A tryptophan on a helix, with methionines and an isoleucine nearby and charged side chains farther out, marks this site on an archaeal addiction module protein. The binder is a nanobody, numbered sequentially along its chain. Every structure and outcome here is a computed prediction, and none comes from an assay.

Target: MNKKIRVQDVFKSDLIPPNEINIMEMWLNSRVEKLEKLSDEKLKTLGERDKYSPDSKLAREILYRRNQK

Starting nanobody: QVQLVESGGGLVQAGGSLKVSCAASGRTSGIGLLAWFRQAPGKEREFVSGIDDDGSTHYADSVKGRFTISRDNTKNTVSLQMDSLKPEDTAVYYCAALTFYRDGDGLGEFKFYWGQGTQVTVSS

Predicted starting complex, target first:
């Protein structure tokens, strides 16, 4: 059940300062909460619309995790 | 590149109120979160409050119920209304922007931009 998405799961950054990590995680958690309410079809559409945007990447990660067993 | 300019700092008595504002300019379309941090002398910079691009607000426990963040998306301005101020709130207040850009010229997937800070002093 613990499917917490972390910044490093979705975005490439090897050097994130500690204070910035906390804010990135807070922002990420807020976005994931909103996107998790979307249907698989809406997530797929969002993931294909702009493959480099943060919401598009998060949509693809959420779909990936929904299909994991 | 994003430029952040704070204003509204000053000296106020304990129990008083003060509003600080931050104007963002430049490549502002990629801003996902605008936030306030503060740093008191001899202490680490700490998160105070933030507002994301859909209007969701976030507050550190130490300021909940006393501080209110608001954003004017048409002006890319974020404000922090600080009520019931305490001497412990004395700090330099920094505006910060969390951005994401697609360009590959070295901005990566995330980048923070910081303002120069504005001093808030609460006297007893």
């Amino acid at each position: 059940m613990n499917k917490k998405i972390r910044v490093q799961d979705v975005f490439k950054s090897d050097l994130i300062p500690p204070n910035e990590i906390n804010i990135m995680e807070m922002w990420l958690n807020s976005r994931v909460e909103k996107l998790e309410k979307l249907s698989d079809e809406k997530l797929k559409t969002l993931g294909e619309r702009d493959k480099y945007s943060p919401d598009s990447k998060l949509a693809r990660e959420i779909l990936y995790r929904r299909n994991q067993k | 590149q994003v430029q952040l300019v704070e204003s509204g700092g000053g000296l106020v008595q304990a129990g008083g109120s003060l509003k600080v504002s931050c104007a963002a300019s430049g490549r502002t379309s990629g801003i996902g979160l605008l936030a306030w941090f503060r740093q008191a002398p001899g202490k680490e910079r700490e998160f105070v409050s933030g507002i994301d691009d859909d209007g969701s607000t976030h507050y550190a426990d130490s300021v909940k119920g006393r501080f209110t963040i608001s954003r004017d998306n048409t002006k890319n301005t974020v404000s922090l209304q600080m009520d019931s101020l305490k001497p412990e709130d004395t700090a330099v207040y920094y505006c910060a922007a969390l951005t994401f850009y697609r360009d590959g010229d070295g901005l990566g997937e995330f980048k923070f931009y910081w303002g120069q800070g504005t001093q808030v002093t609460v006297s007893s």

Each mutant carries one or more swaps in the incumbent, the best binder so far, and is compared with it.

## Mutant 1

Problem: Is predicted binding to the target enhanced by p.Asp52Ser?

Solution: No, it is essentially unaltered, and the starting design stays. In CDR2, Asp52 forms a salt bridge with target Lys34, while serine hydrogen-bonds to target Trp27. One polar contact may compensate for the other.

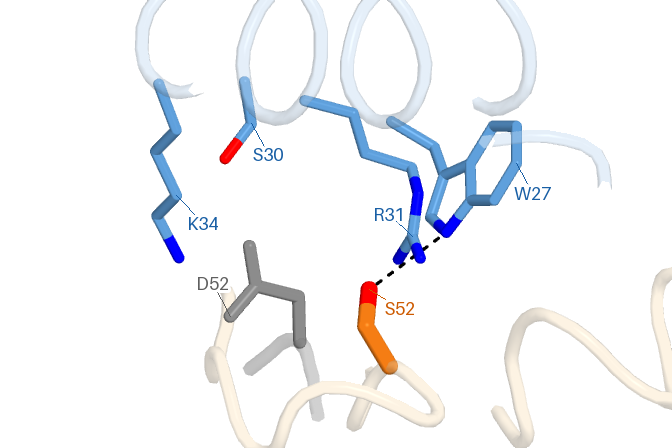
Close-up of p.Asp52Ser, old side chain gray and new orange, with target Trp27, Arg31 and Lys34 in blue. Only one of the repeated predictions is pictured each time, with dashes for its possible hydrogen bonds; only those that persist from model to model count as bonds in the text.

## Mutant 2

Problem: Is the p.Leu33Met variant predicted to bind more tightly than the incumbent?

Solution: No, binding is essentially unchanged. This CDR1 side chain trades target Met26 for Trp27, and binder Asp52 loses its salt bridge. Either hydrophobic residue seems to suit this nonpolar surface.

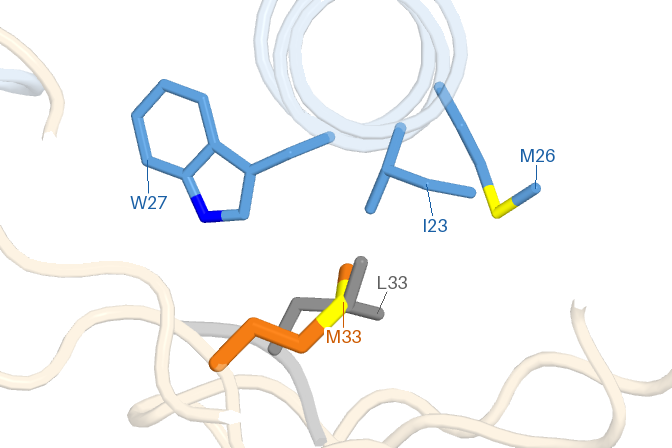
The p.Leu33Met swap beside target Ile23, Met26 and Trp27.

## Mutant 3

Problem: What is the predicted effect of p.Ser56Leu on binding?

Solution: Neutral. In CDR2, Ser56 hydrogen-bonds to target Lys34, whereas leucine only grazes target Ser30. Binder Asp52 also lets go of that lysine, so neither link appears essential.

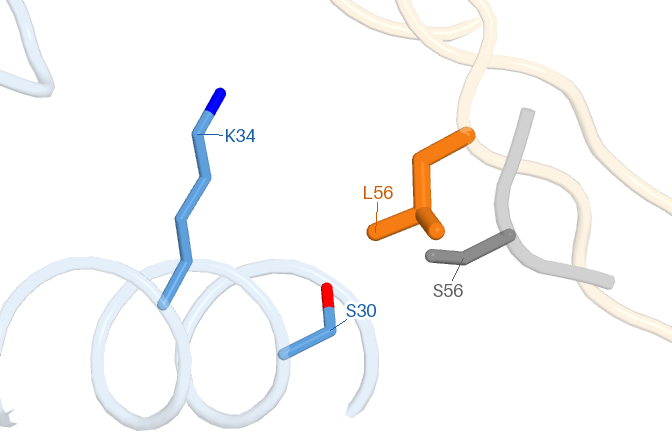
The p.Ser56Leu swap with target Ser30 and Lys34.

## Mutant 4

Problem: Would p.Ser56Leu/p.Leu98Tyr strengthen the modelled grip on the target?

Solution: No, it weakens it, and the binder cannot be placed reliably. Since p.Ser56Leu alone is neutral, suspicion falls on the tyrosine. Leu98 in CDR3 nestles against target Met24 and Trp27, where a larger ring with a hydroxyl may not fit.

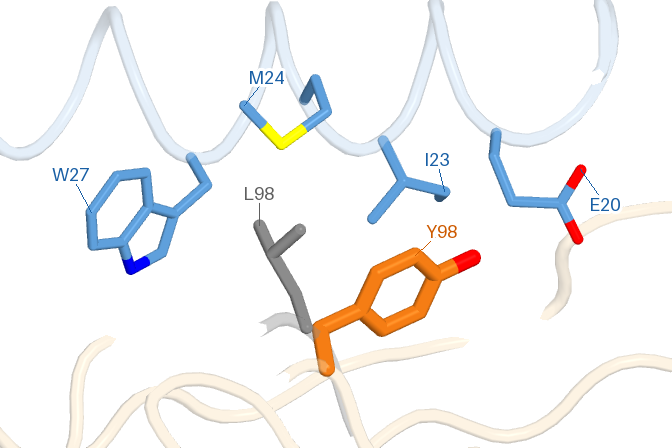
The p.Leu98Tyr swap with target Glu20, Ile23, Met24 and Trp27.

## Mutant 5

Problem: Does p.His58Lys/p.Glu109Leu enhance predicted binding?

Solution: No, it is essentially unaltered. Lysine in CDR2 rests against target Met26 as histidine does. In CDR3, Glu109 only brushes target Lys12, and leucine finds no lasting partner. Gains and losses elsewhere seem to cancel.

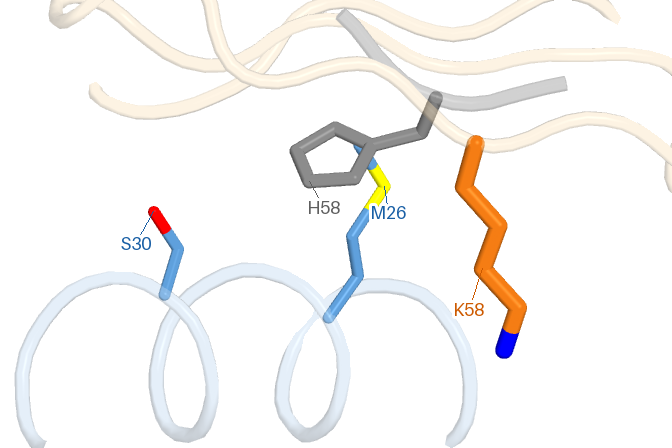
The p.His58Lys swap near target Met26 and Ser30.

## Mutant 6

Problem: Is the p.Arg102Asn variant expected to bind more tightly than the incumbent?

Solution: No, binding is essentially unchanged. Asparagine in CDR3 keeps the arginine's contact with target Tyr52 but gives up its salt bridge to Asp50. A new backbone hydrogen bond between binder Gly108 and target Lys12 may offset the loss.

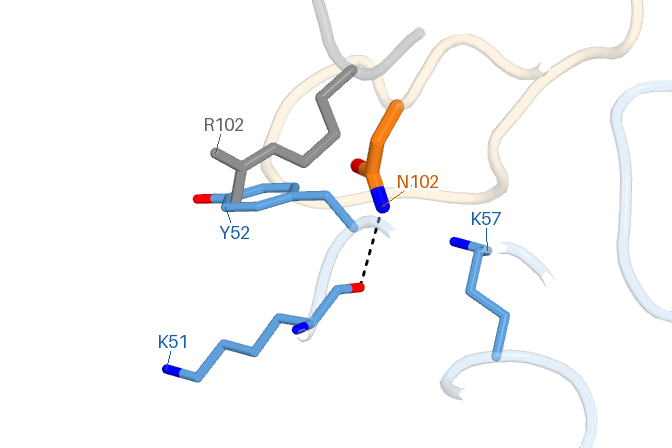
The p.Arg102Asn swap, old binder laid onto the new pose, with target Lys51, Tyr52 and Lys57.

## Mutant 7

Problem: How does p.Asp52Phe affect computed binding?

Solution: Neutral. The ring trades a salt bridge with target Lys34 for packing against Ile23, Met26 and Trp27. Binder Phe37 and Phe47 lose contacts on that patch, and binder Ser56 loses its hydrogen bond, so the ring may replace more than it adds.

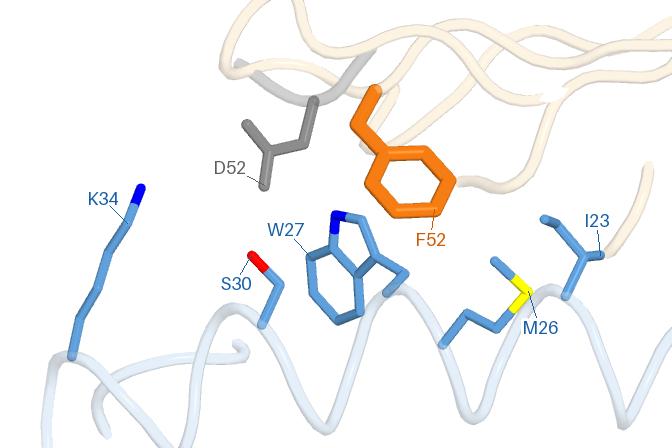
The p.Asp52Phe swap with target Ile23, Met26, Trp27 and Lys34.

## Mutant 8

Problem: Would p.Asp54Trp strengthen the predicted grip?

Solution: Yes, and this mutant becomes the incumbent. Asp54 in CDR2 touches and pairs with target Lys34, while tryptophan spreads across Arg31, Lys34 and Leu35. Arginine and lysine have long nonpolar stems, which plausibly suit a broad ring. Binder Phe100 also gains target Met24 and Trp27, and binder Phe110 gains Ile16, although binder Gly32 loses its backbone hydrogen bond to Trp27.

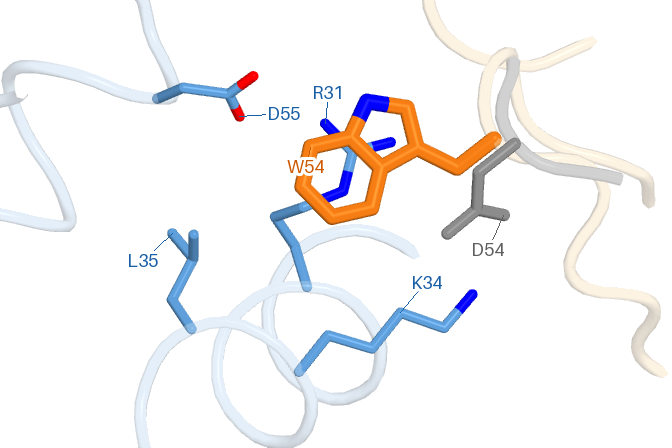
The p.Asp54Trp swap with target Arg31, Lys34, Leu35 and Asp55.

## Mutant 9

Problem: Is modelled binding enhanced by p.Gly108Ser?

Solution: Yes, and the swap is carried forward. Gly108 in CDR3 only skims target Phe11 and Lys12. Serine lies against Phe11, forms a backbone-to-backbone hydrogen bond with Lys12, and hydrogen-bonds to the backbone of target Tyr52. Its hydroxyl and reduced flexibility may help settle the loop.

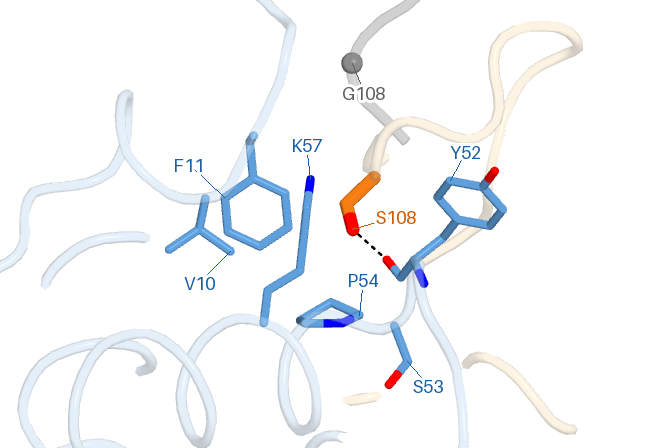
The p.Gly108Ser swap, old binder laid onto the new pose, with target Phe11, Tyr52 and Lys57.

## Mutant 10

Problem: Is the p.Asp53Val variant predicted to bind more tightly than the incumbent?

Solution: No; binding is far weaker, and no dependable pose emerges. Asp53 in CDR2 forms a salt bridge with target Arg31, which valine cannot do. That pairing seems valuable despite the like charge of target Asp55 nearby.

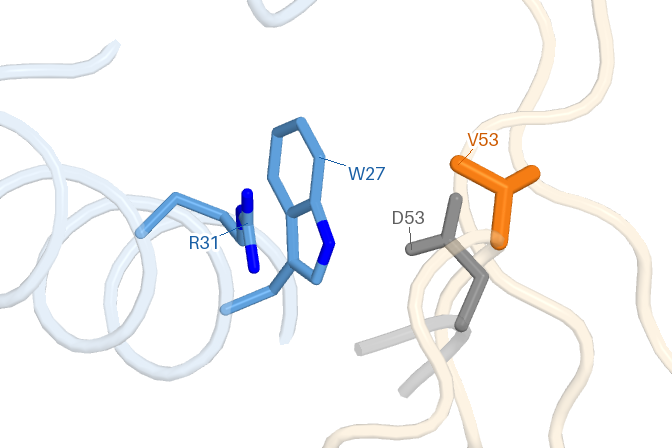
The p.Asp53Val swap with target Trp27 and Arg31.

## Mutant 11

Problem: What, is the predicted effect of p.Gly32Asp?

Solution: Negative. Gly32 in CDR1 grazes target Trp27, and aspartate only grazes Trp27 and Pro54, finding no charged partner. Binder Leu98 loses target Trp27 and binder Phe47 loses Ile23, which suggests that the added side chain disturbs the central packing.

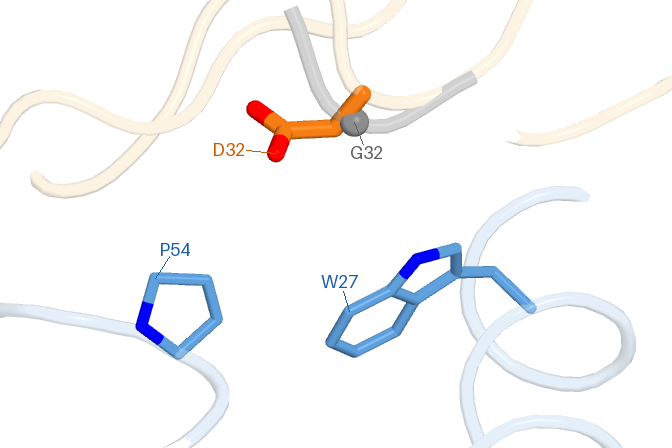
The p.Gly32Asp swap near target Trp27 and Pro54.

## Mutant 12

Problem: Would p.Phe110Lys tighten the computed grip?

Solution: No, it weakens it greatly. Phe110 in CDR3 sits among target Phe11, Ser13, Ile16 and Met24. Lysine keeps Ile16 and Met24 and adds a salt bridge to Glu20, while binder Leu98 leaves target Trp27. An ion pair apparently cannot replace a ring in this largely hydrophobic pocket.

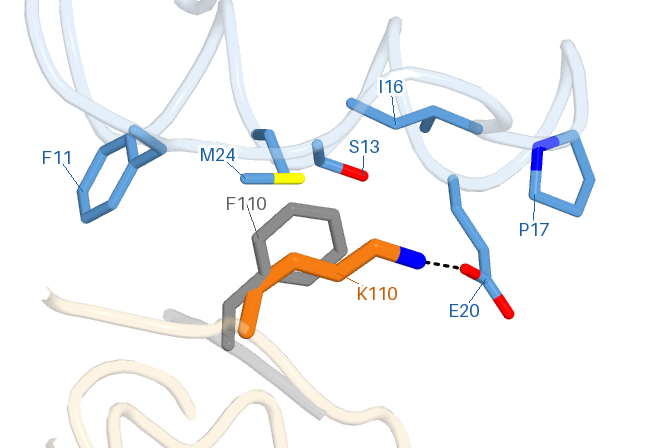
The p.Phe110Lys swap with target Phe11, Ile16, Glu20 and Met24.

## Mutant 13

Problem: Is predicted binding enhanced by p.Trp54Asp/p.Phe112Glu?

Solution: No, it is sharply diminished. Asp54 pairs with target Arg31 and Lys34 but forfeits the tryptophan's packing, undoing an earlier gain. In CDR3, Phe112 covers target Glu20, Ile23 and Met24. Glutamate reaches Asn19 and makes a backbone hydrogen bond to Glu20, but loses Met24 and puts acid beside acid. Both swaps may contribute.

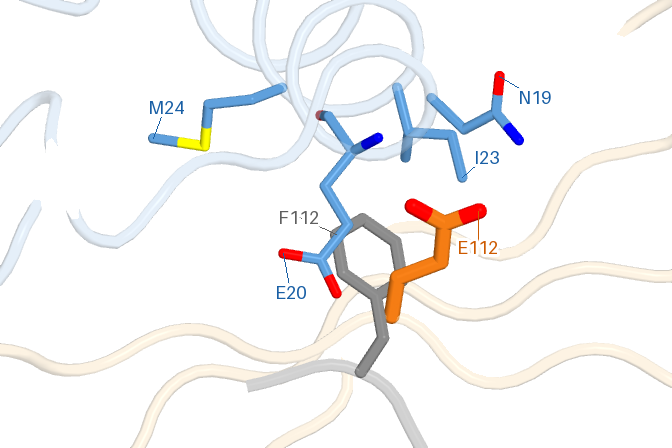
The p.Phe112Glu swap with target Asn19, Glu20, Ile23 and Met24.

## Mutant 14

Problem: Made in the present incumbent, is p.Asp52Phe expected to give tighter binding?

Solution: No; binding is far weaker. Asp52 now pairs with target Arg31, whereas the ring lies against Trp27 and Ser30. Binder Asp53 also loses its bridge to Arg31, and binder Ser56 its bond to Lys34. The same swap is neutral in the starting design, so the cost probably comes from disrupting the rearranged contacts around Arg31.

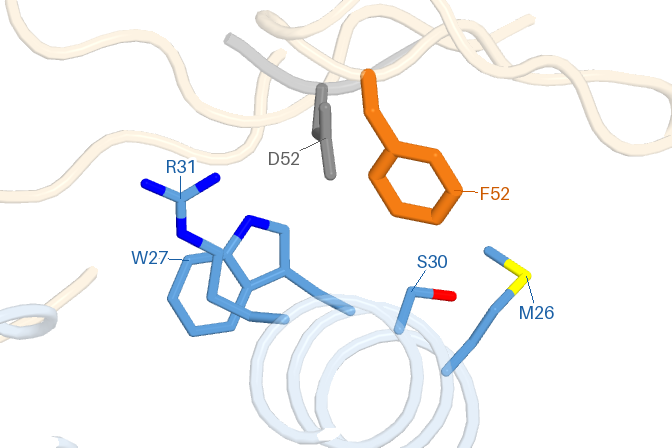
The p.Asp52Phe swap with target Trp27, Ser30 and Arg31.

## Mutant 15

Problem: What does p.Ser56Asp/p.Thr99Val do to modelled binding?

Solution: Positive, and both swaps join the incumbent. Where Ser56 hydrogen-bonds to target Lys34, aspartate presses against it and forms a salt bridge. Position 99 in CDR3 has no persistent target contact as either residue. Charge pairing is the visible explanation, but valine could shape the loop, and neither swap is tested alone.

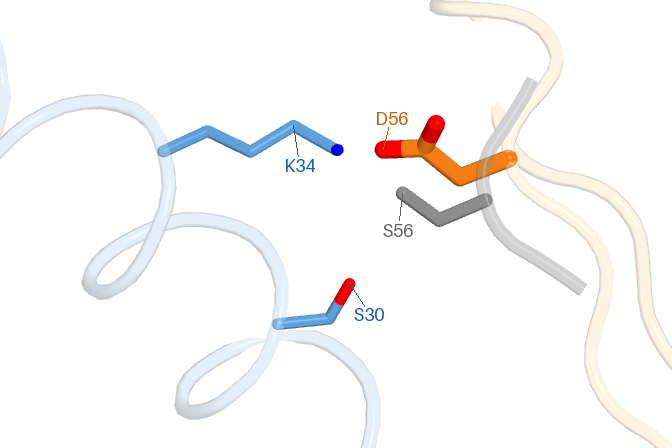
The p.Ser56Asp swap beside target Ser30 and Lys34.

## Mutant 16

Problem: Would p.Gly32Asn/p.Phe110Trp strengthen the predicted grip?

Solution: No, it weakens it. Asparagine leans on target Trp27, which glycine only brushes, and tryptophan meets the same target residues as Phe110: Val7, Phe11, Ser13, Ile16 and Met24. The contacts do not explain the loss, though crowding at either position is possible.

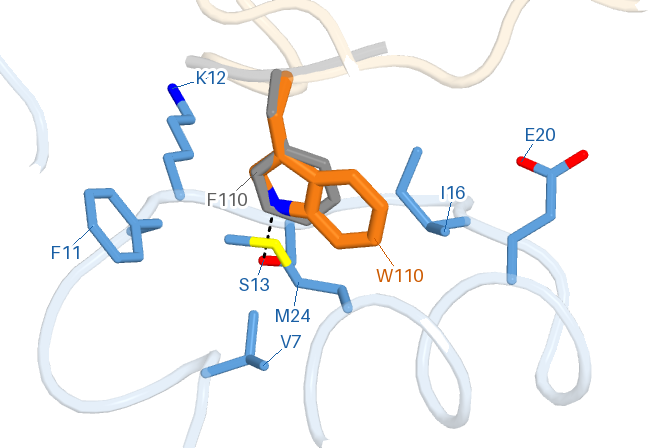
The p.Phe110Trp swap among target Val7, Phe11, Ile16 and Met24.

## Mutant 17

Problem: Is computed binding enhanced by p.Asp103Gly?

Solution: No, it is essentially unaltered, and the incumbent stays. Asp103 in CDR3 hardly reaches target Tyr52, and glycine makes no stable contact. Binder Arg102 loses its bridge to target Asp50, which again looks dispensable.

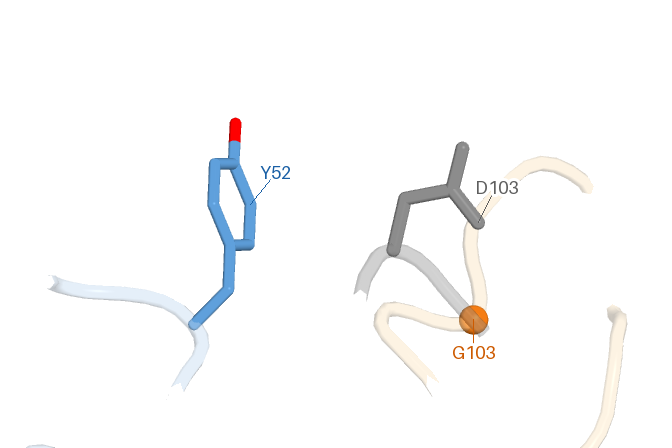
The p.Asp103Gly swap near target Tyr52.

## Mutant 18

Problem: Is the p.Arg102Phe/p.Phe110Ile variant predicted to bind more tightly than the incumbent?

Solution: No; binding is weaker, and the binder shifts. Phe102 trades the bridge to target Asp50 for packing along Lys51 to Pro54. Ile110 keeps target Phe11 and Met24 but exchanges Val7, Ser13 and Ile16 for Leu15 and Pro17. Binder Glu109 loses its hydrogen bonds to the target Lys12 backbone. Isoleucine may fill the pocket poorly, but the two effects cannot be separated.

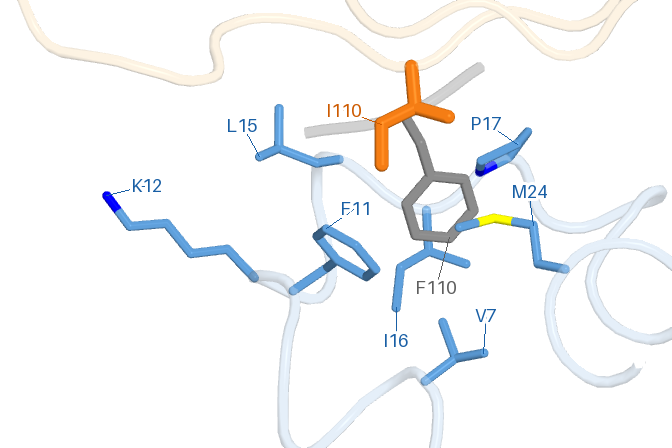
The p.Phe110Ile swap with target Phe11, Leu15, Pro17 and Met24.

## Mutant 19

Problem: What is the predicted effect of p.Phe100Val/p.Ser108Arg?

Solution: Negative, and strongly so. Phe100 in CDR3 spans target Phe11, Met24, Trp27 and Pro54, while the shorter valine reaches only Trp27 and Pro54. Ser108 by now just skims target Lys12 to Asp14, and arginine just skims Ser13. Binder Arg102 also leaves target Tyr52. Lost aromatic packing is a plausible cause, though the arginine may share the blame.

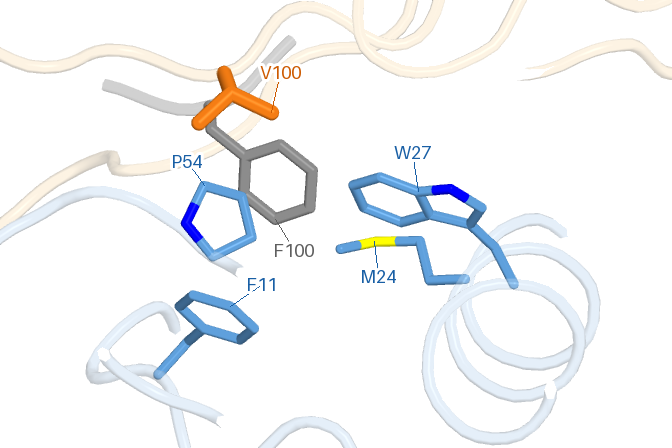
The p.Phe100Val swap with target Phe11, Met24, Trp27 and Pro54.

## The best design

Mutant 15, carrying p.Asp54Trp/p.Ser56Asp/p.Thr99Val/p.Gly108Ser, is the overall best. It is predicted to bind far better than the start, with moderate confidence in the modelled interface.

Final nanobody: QVQLVESGGGLVQAGGSLKVSCAASGRTSGIGLLAWFRQAPGKEREFVSGIDDWGDTHYADSVKGRFTISRDNTKNTVSLQMDSLKPEDTAVYYCAALVFYRDGDGLSEFKFYWGQGTQVTVSS

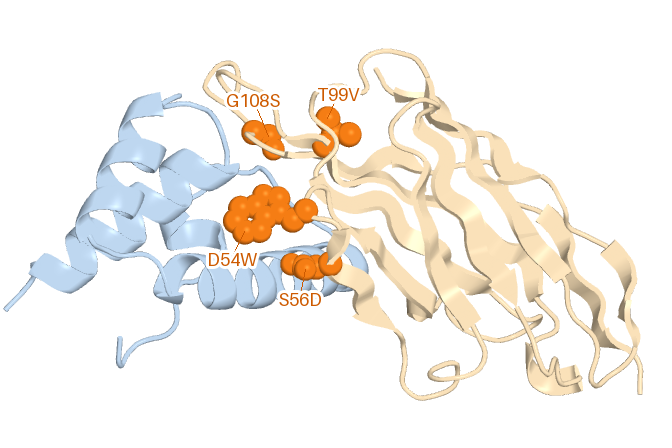
The whole final complex, target pale blue and binder pale orange, with side chains that differ from the start as orange spheres.

## What the target wants

The predictions favor a hydrophobic CDR3 core of Leu98, Phe100, Phe110 and Phe112, covering target Phe11, Ile16, Ile23, Met24 and Trp27. Binder Leu33, Phe37 and Phe47 extend that cover along the target helix. In CDR2, they favor tryptophan at 54 across target Arg31, Lys34 and Leu35, flanked by aspartates at 52 and 53 for Arg31 and probably at 56 for Lys34. Serine is favored over glycine at binder position 108, although in the final model it is binder Glu109 that bonds to the target Lys12 backbone. Binder positions 33, 58, 102 and 103 tolerate some change.

The predictions argue against charging or resizing the core side chains, though much of that evidence comes from paired swaps. They also disfavor adding a side chain at binder position 32 and stripping away the acids around target Arg31. A swap that looks harmless in one design deserves another check once its neighbors change.